The target is adenylate kinase from Actinomycetes.

Target sequence: MPIAHEHEIVSARRVLFYGVTGSGKSTLAREFAQLRHYPLCLVDEQIGFAPASEAVWQNRDENEMRALADQFTQLPEWVCDSAWGKFKDVIFSRADLLVALDYPRYVSLWRLTKRSIKRVIRREHVCNGNIETWRRLFNSESIIRWHFLSFSRKRQWMREQENRSTGIPVVRLTSPSAAEAFLAAVRVSVTDR

Starting minibinder sequence: MTLLEYMRRFFRFVYRMMRSSVRNAARRDDSGDDSGDDSGEAAADLAAFERLFKEALRDILSQ

Modelled complex:
């Protein structure tokens, strides 16, 4: 039943959060995992990128990424804040709820723009110990260019999962306010336990 | 280059990418399927992003 009912959200144990870069999926996933006391995987840091001490801005080997995803998603309860194409099949096949952040582009892009500027100014360590720079923001590997390259494909995939006649339950959140309402409902369900 | 100059250049970079996205959506609209929604949404996104940028810039310059 693709569109999730309340009882499916309450009973979900293996939850995949999904959305474009800048949508706020990591924040939402963290809050959900905290409320449910589920293990959390921050996929970019823990699976996707190699430690910066080993290789600056380098992806892990694909076989390593898949093995880490496989290991984590064998747990009986978990939350993933994303899934890269190279291992999305491993994570998605074990999920029992998809929470899709399907916001208008300007919402996610503006958040991404502000966050990127903030990270450069503050020299924040991100993505397993890497530091964002002005030069990197402008180049061909920039997170902004990636946003534009991937937005339509990710949005289409999210909508396709909701529209399927069979599949795991889907919560498609179309605005930040819908995401706030989702968390509020989760808080109520935890408090009533 | 000053922090403000970097910020303005970064916004122009993002803005140009959005304008390109609008033009690409417009080219696809003549296919006669879902493309109409994409073109209209792309234009609305550009307008909303431009408004947010103008507001942020106005706030910075009013310091």
């Amino acid at each position: 039943m693709p569109i999730a009912h309340e009882h499916e959200i309450v009973s979900a144990r293996r939850v995949l959060f999904y959305g474009v870069t800048g949508s706020g999926k990591s924040t939402l996933a963290r809050e959900f995992a905290q409320l449910r006391h589920y293990p959390l995987c921050l996929v970019d840091e823990q699976i996707g990128f190699a430690p910066a001490s080993e290789a600056v801005w380098q992806n892990r080997d694909e076989n390593e990424m898949r093995a880490l995803a496989d290991q984590f998603t064998q747990l009986p309860e978990w939350v993933c804040d994303s899934a890269w194409g190279k291992f999305k099949d491993v994570i998605f096949s074990r999920a029992d709820l998809l929470v899709a952040l399907d916001y208008p582009r300007y919402v996610s892009l503006w958040r991404l723009t502000k966050r990127s500027i903030k990270r450069v100014i503050r020299r924040e360590h991100v993505c397993n110990g890497n530091i964002e720079t002005w030069r990197r923001l402008f180049n061909s590997e920039s997170i902004i260019r990636w946003h534009f390259l991937s937005f339509s494909r990710k949005r289409q995939w999210m909508r396709e999962q909701e529209n399927r006649s069979t599949g795991i339950p889907v919560v498609r959140l179309t605005s930040p306010s819908a995401a706030e309402a989702f968390l509020a409902a989760v808080r109520v369900s935890v408090t009533d336990r | 280059m000053t922090l403000l100059e970097y910020m303005r250049r970064f916004f122009r970079f993002v803005y140009r990418m959005m304008r390109s996205s609008v033009r690409n959506a417009a080219r696809r609209d003549d296919s006669g399927d879902d493309s109409g929604d994409d073109s209209g949404e792309a234009a609305a996104d550009l307008a909303a992003f431009e408004r947010l940028f103008k507001e942020a810039l106005r706030d910075i310059l009013s310091q």

All structures and effects described here are computer predictions about the binding interface, not measurements.

What happens when the binder changes from F to E at position 13? In the starting design, which serves as the parent until a variant improves on it, this first-helix residue rests against the target's F138, I144 and R145.

Result: Predicted binding is greatly reduced, and no reliable pose emerges. Despite the nearby arginine, a carboxylate is probably a poor substitute for a ring covering nonpolar surface.

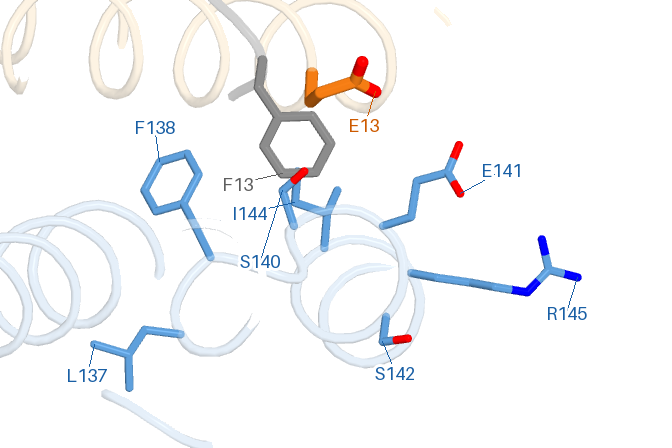
F to E at position 13 near target F138, I144 and R145, with the old side chain gray, the new one orange and target residues blue. Throughout, dashed lines are the polar contacts of just the one model drawn; a bond that most other predictions lack is treated as absent in the text.

How does A to P at position 56 fare? This alanine, in the binder's second helix, touches target W110.

Result: The change is predicted to be very harmful, leaving the binder's placement uncertain. Proline lacks a backbone NH and likely distorts the helix.

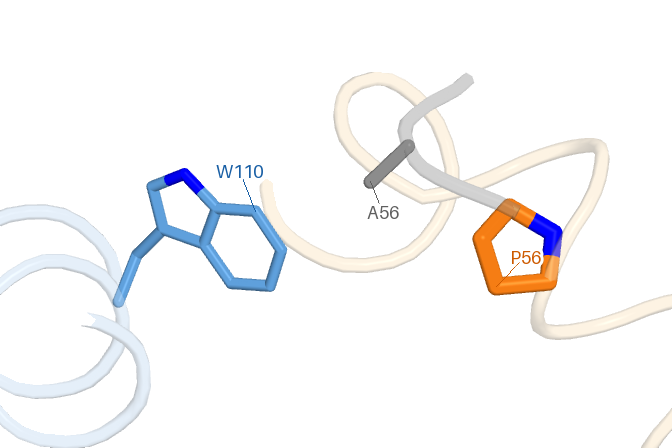
A to P at position 56, overlaid on the parent's pose beside target W110.

What about F to W at position 13 together with A to S at position 56? The phenylalanine meets target F138, I144 and R145, and the alanine meets W110.

Result: The modelled interface deteriorates sharply, with no dependable pose. The larger ring may fit poorly, or serine may weaken the helix and its nonpolar contact; this variant cannot separate the two.

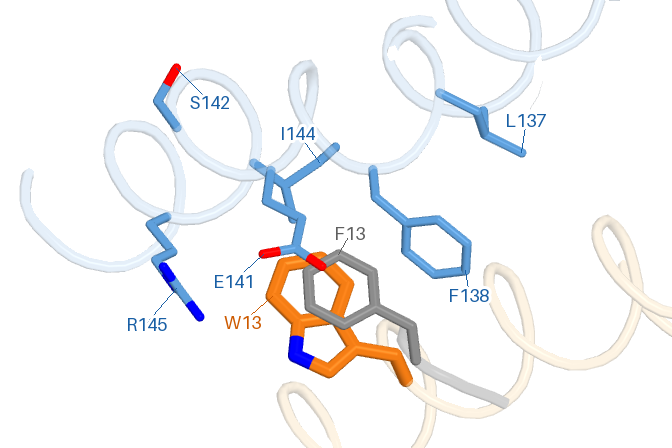
F to W at position 13, with target F138, I144 and R145.

What does F to Q at position 13 do? A neutral amide replaces the ring lying on target F138, I144 and R145.

Result: It is predicted to impair binding severely, and the pose is unresolved. Since glutamine fares like glutamate, losing the ring probably matters more than adding charge.

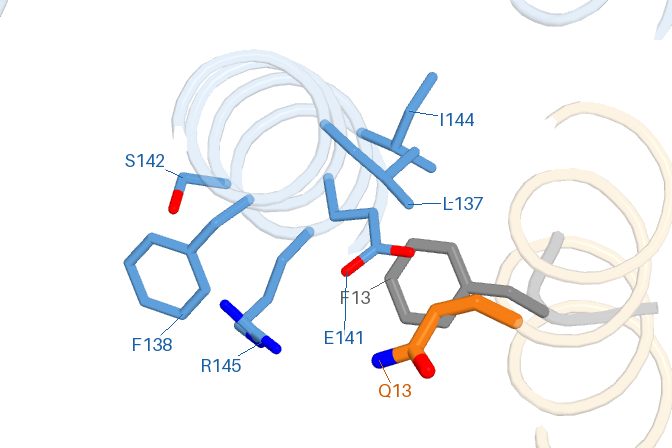
F to Q at position 13, near target F138, I144 and R145.

What follows from S to A at position 21 plus D to E at position 37? The first-helix serine touches target F148, while the loop aspartate has no consistent partner.

Result: Predicted binding is improved, and this variant becomes the parent. Binder A21 stays on F148, while E37 reaches target F151 and R105, forming a salt bridge with the latter. Alanine's preference for helices, glutamate's longer reach or both could be responsible.

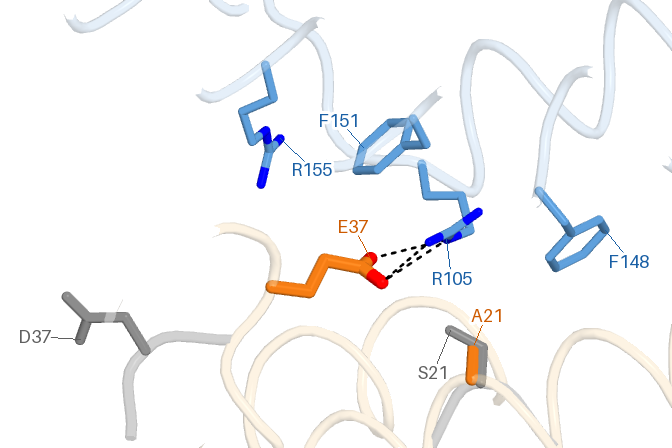
S to A at position 21 and D to E at position 37, with the old binder overlaid on the new pose near target R105, F148 and F151.

Does S to T at position 35 matter? This loop serine only grazes target Q156.

Result: Predicted binding is essentially unchanged, so the parent stays. Threonine also just brushes Q156, probably too lightly for its extra methyl to count. A contact between binder R9 and target F138 brings no evident benefit.

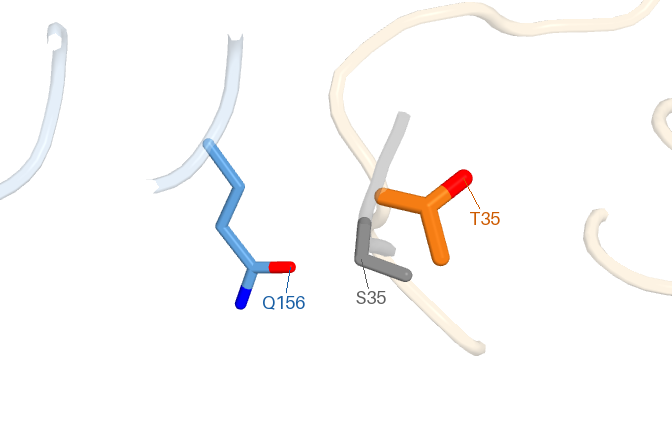
S to T at position 35, beside target Q156.

What is the effect of L to W at position 52? This second-helix leucine sits against target Y106 and W110.

Result: Predicted binding is sharply reduced, and the binder cannot be placed with confidence. There may be too little room for an indole beside those two rings.

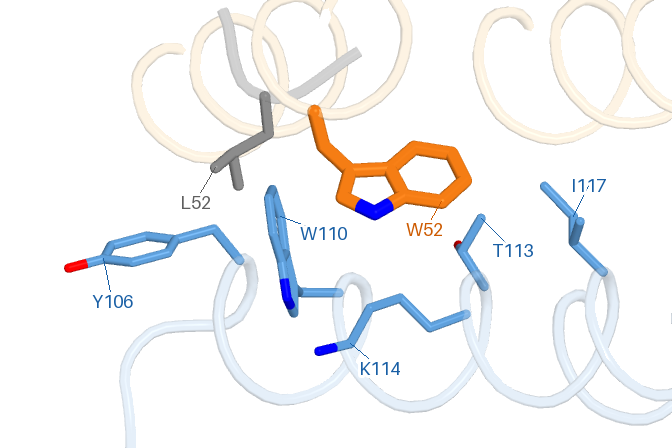
L to W at position 52, with target Y106 and W110.

And A to W at position 56? The alanine's only target partner is W110.

Result: The modelled interface improves, making this the new parent. Binder W56 keeps W110 and adds target K114 and I117. The broad ring likely covers nonpolar surface that alanine cannot reach, including the lysine's hydrocarbon stem.

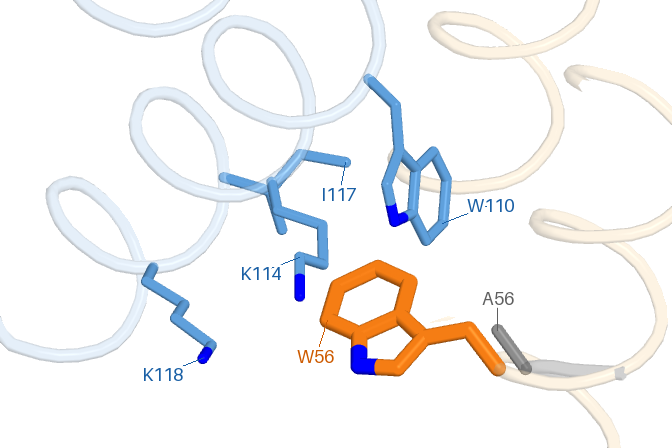
A to W at position 56, among target W110, K114, I117 and K118.

How does the binder respond to Y to D at position 6? This first-helix tyrosine leans on target W134.

Result: The change is predicted to be harmless but no gain, and it is not kept. Aspartate still touches W134 and hydrogen-bonds to it, perhaps offsetting the lost ring.

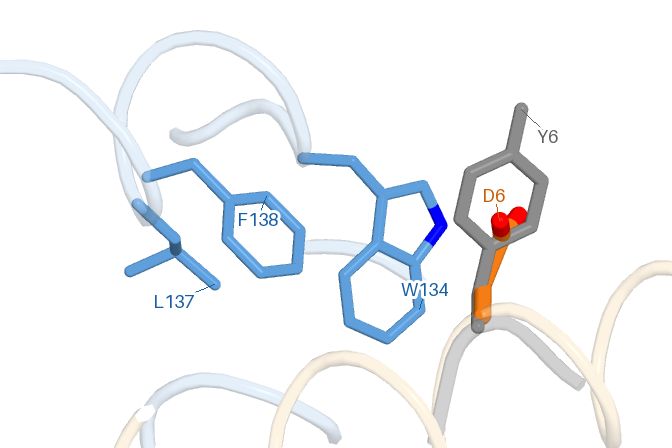
Y to D at position 6, near target W134.

What comes of M to Y at position 18? This first-helix methionine contacts target L109 and F148.

Result: It is predicted to be helpful and is carried forward. Tyrosine retains both partners and adds target R105 and Y106. That wider coverage apparently outweighs losing binder E41's salt bridge to R155 and the contacts of binder D45 with R105 and F49 with T113.

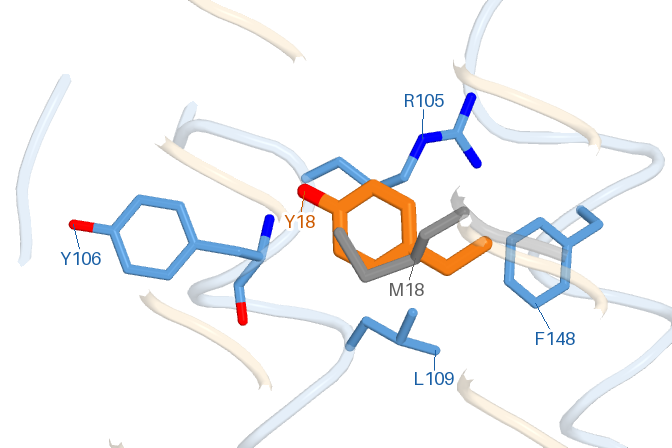
M to Y at position 18, with target R105, Y106, L109 and F148.

What if F to H at position 10 accompanies V to I at position 14? In the first helix, F10 spans target T113, S116, I117, L137 and I144, while V14 touches L109 and I144.

Result: The modelled interface deteriorates badly and the pose shifts. Neither new residue holds a consistent contact, and binder Y18 leaves target Y106, although the second helix gains contacts with R105 and T113. Histidine's polarity or isoleucine's extra bulk could be the cause.

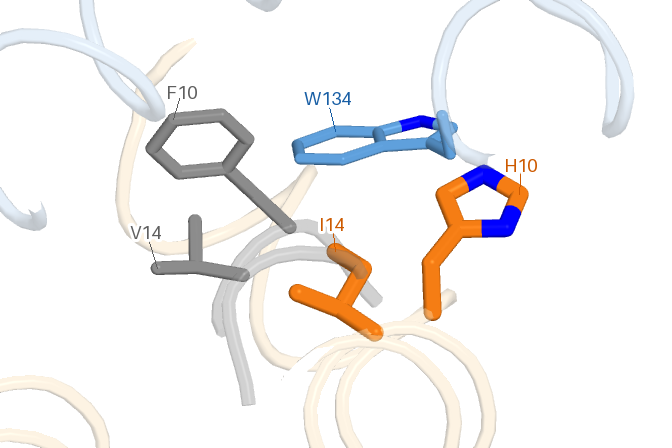
F to H at position 10 and V to I at position 14, with the old binder overlaid on the new pose and target W134 shown.

How do M to Q at position 7 and Y to K at position 18 fare together? The first-helix methionine touches target I117, and the tyrosine covers R105, Y106, L109 and F148.

Result: The pair is predicted to be very harmful, and no trustworthy pose is found. Both changes bring polar groups to nonpolar surface, and lysine might also repel R105, but neither is isolated here.

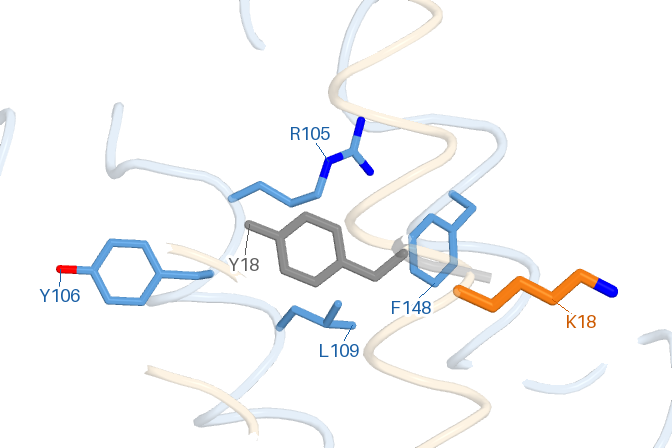
Y to K at position 18, overlaid on the parent's pose near target R105, Y106, L109 and F148.

What about M to Q at position 7 with E to Q at position 37? M7 rests on target I117, while E37 in this parent only skims R155.

Result: Predicted binding is greatly reduced. Binder Q7 merely grazes target I117 and I121, Q37 has no lasting partner, and W56 loses a contact with K118, though Y6 gains V120 and L137. The change at position 7, shared with the previous variant, is a plausible cause, but the lost charge at 37 may contribute.

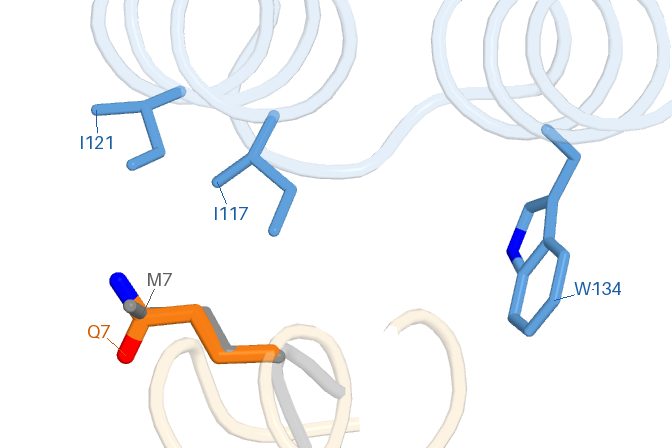
M to Q at position 7, near target I117, I121 and W134.

What does F to S at position 10 do? The ring lies across target T113, S116, I117, L137 and I144.

Result: This is predicted to impair binding. Serine hardly reaches L137, and binder M7 loses I117. New contacts from binder M1 and Y6 apparently cannot make up for the space the ring leaves empty.

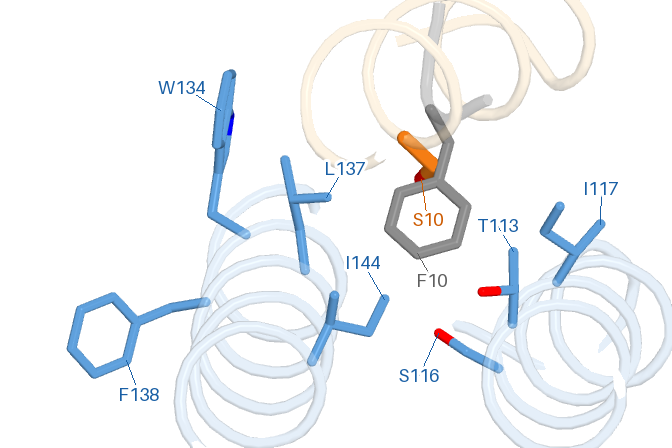
F to S at position 10, among target T113, S116, I117, L137 and I144.

How does F to L at position 10 combine with E to D at position 37? F10 covers that same patch, and E37 lightly touches target R155.

Result: Predicted binding is reduced. Leucine keeps target T113, L137 and I144 but misses S116 and I117, while D37 finds no regular partner. Binder Y18 also loses Y106, although M1 gains contacts around W134. Leucine may underfill the site, but the shorter loop side chain could share the blame.

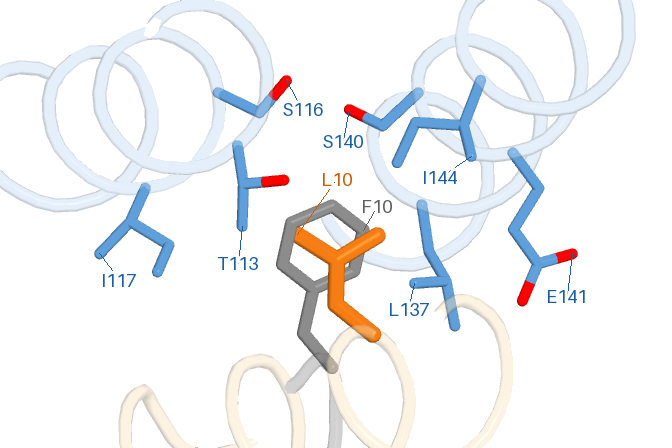
F to L at position 10, with target T113, S116, I117, L137 and I144.

What happens with D to E at position 45? This second-helix aspartate lies against target Y106.

Result: The modelled interface is about as good as before, and the parent is retained. Glutamate makes the same contact, so its extra length seems to add little.

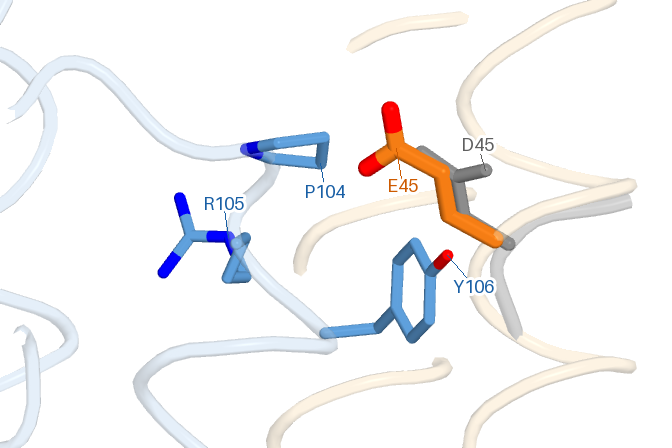
D to E at position 45, beside target P104, R105 and Y106.

Does A to I at position 48 make a difference? This second-helix alanine also touches target Y106.

Result: Predicted binding is effectively unchanged, and the change is not adopted. Isoleucine finds no partner beyond Y106. Elsewhere, binder E37 regains its salt bridge to target R105 while F10 loses L137, effects that may cancel.

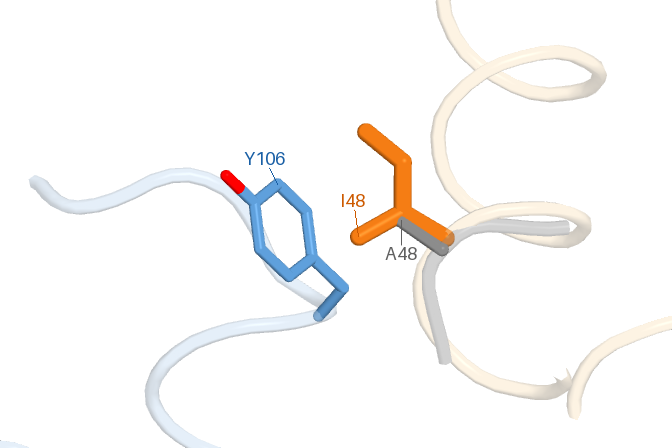
A to I at position 48, against target Y106.

What does F to W at position 13 do on its own? In this parent, the phenylalanine contacts target I144 and R145.

Result: It is predicted to be harmless, with no clear advantage, so the parent stands. Tryptophan keeps both partners and adds target E141, suggesting that either aromatic ring serves. Its earlier poor showing may reflect the accompanying serine at 56 or the different parent.

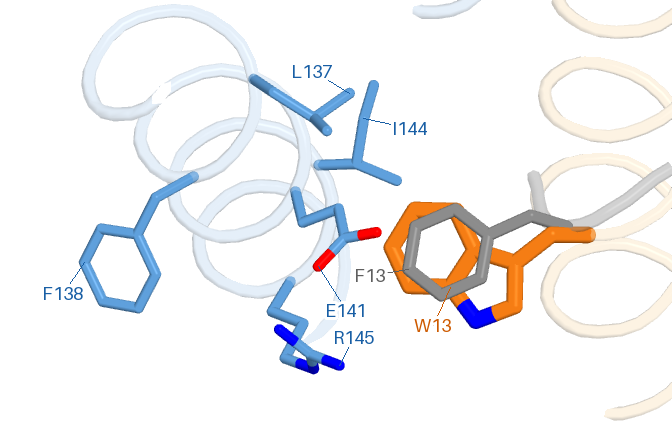
F to W at position 13, with target E141, I144 and R145.

The best design carries M to Y at position 18, S to A at position 21, D to E at position 37 and A to W at position 56. Its predicted binding is greatly improved over the start, and its interface is modelled with confidence.

Final sequence: MTLLEYMRRFFRFVYRMYRSAVRNAARRDDSGDDSGEDSGEAAADLAAFERLFKEWLRDILSQ

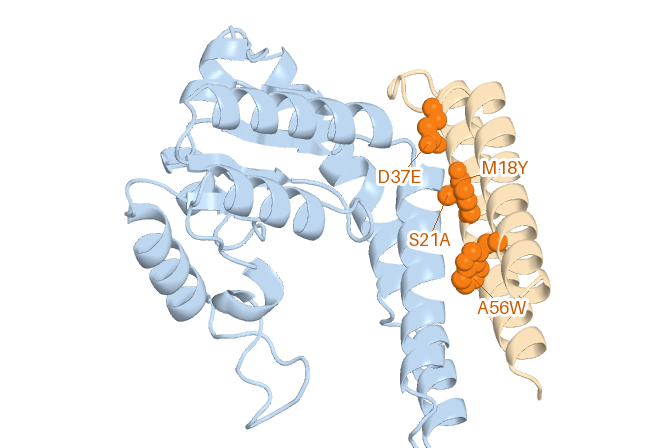
The final complex, with the target pale blue, the binder pale orange and the side chains that differ from the start as orange spheres.

Against this target, the predictions favor two helices presenting nonpolar and aromatic side chains. On the binder's first helix, they favor phenylalanine at 10 over target T113, I117, L137 and I144, an aromatic ring at 13 against I144 and R145, and tyrosine at 18 across Y106, L109 and F148. On the second, they favor leucine at 52 beside target Y106 and W110, and tryptophan at 56 extending from W110 to K114, I117 and K118. Binder M7, V14, A21 and E37 are worth keeping, though they were tested only in pairs of changes. Positions 6, 35, 45 and 48 tolerate the replacements tried. The predictions argue against shrinking F10, putting glutamate or glutamine at 13, placing tryptophan at 52 and introducing proline at 56.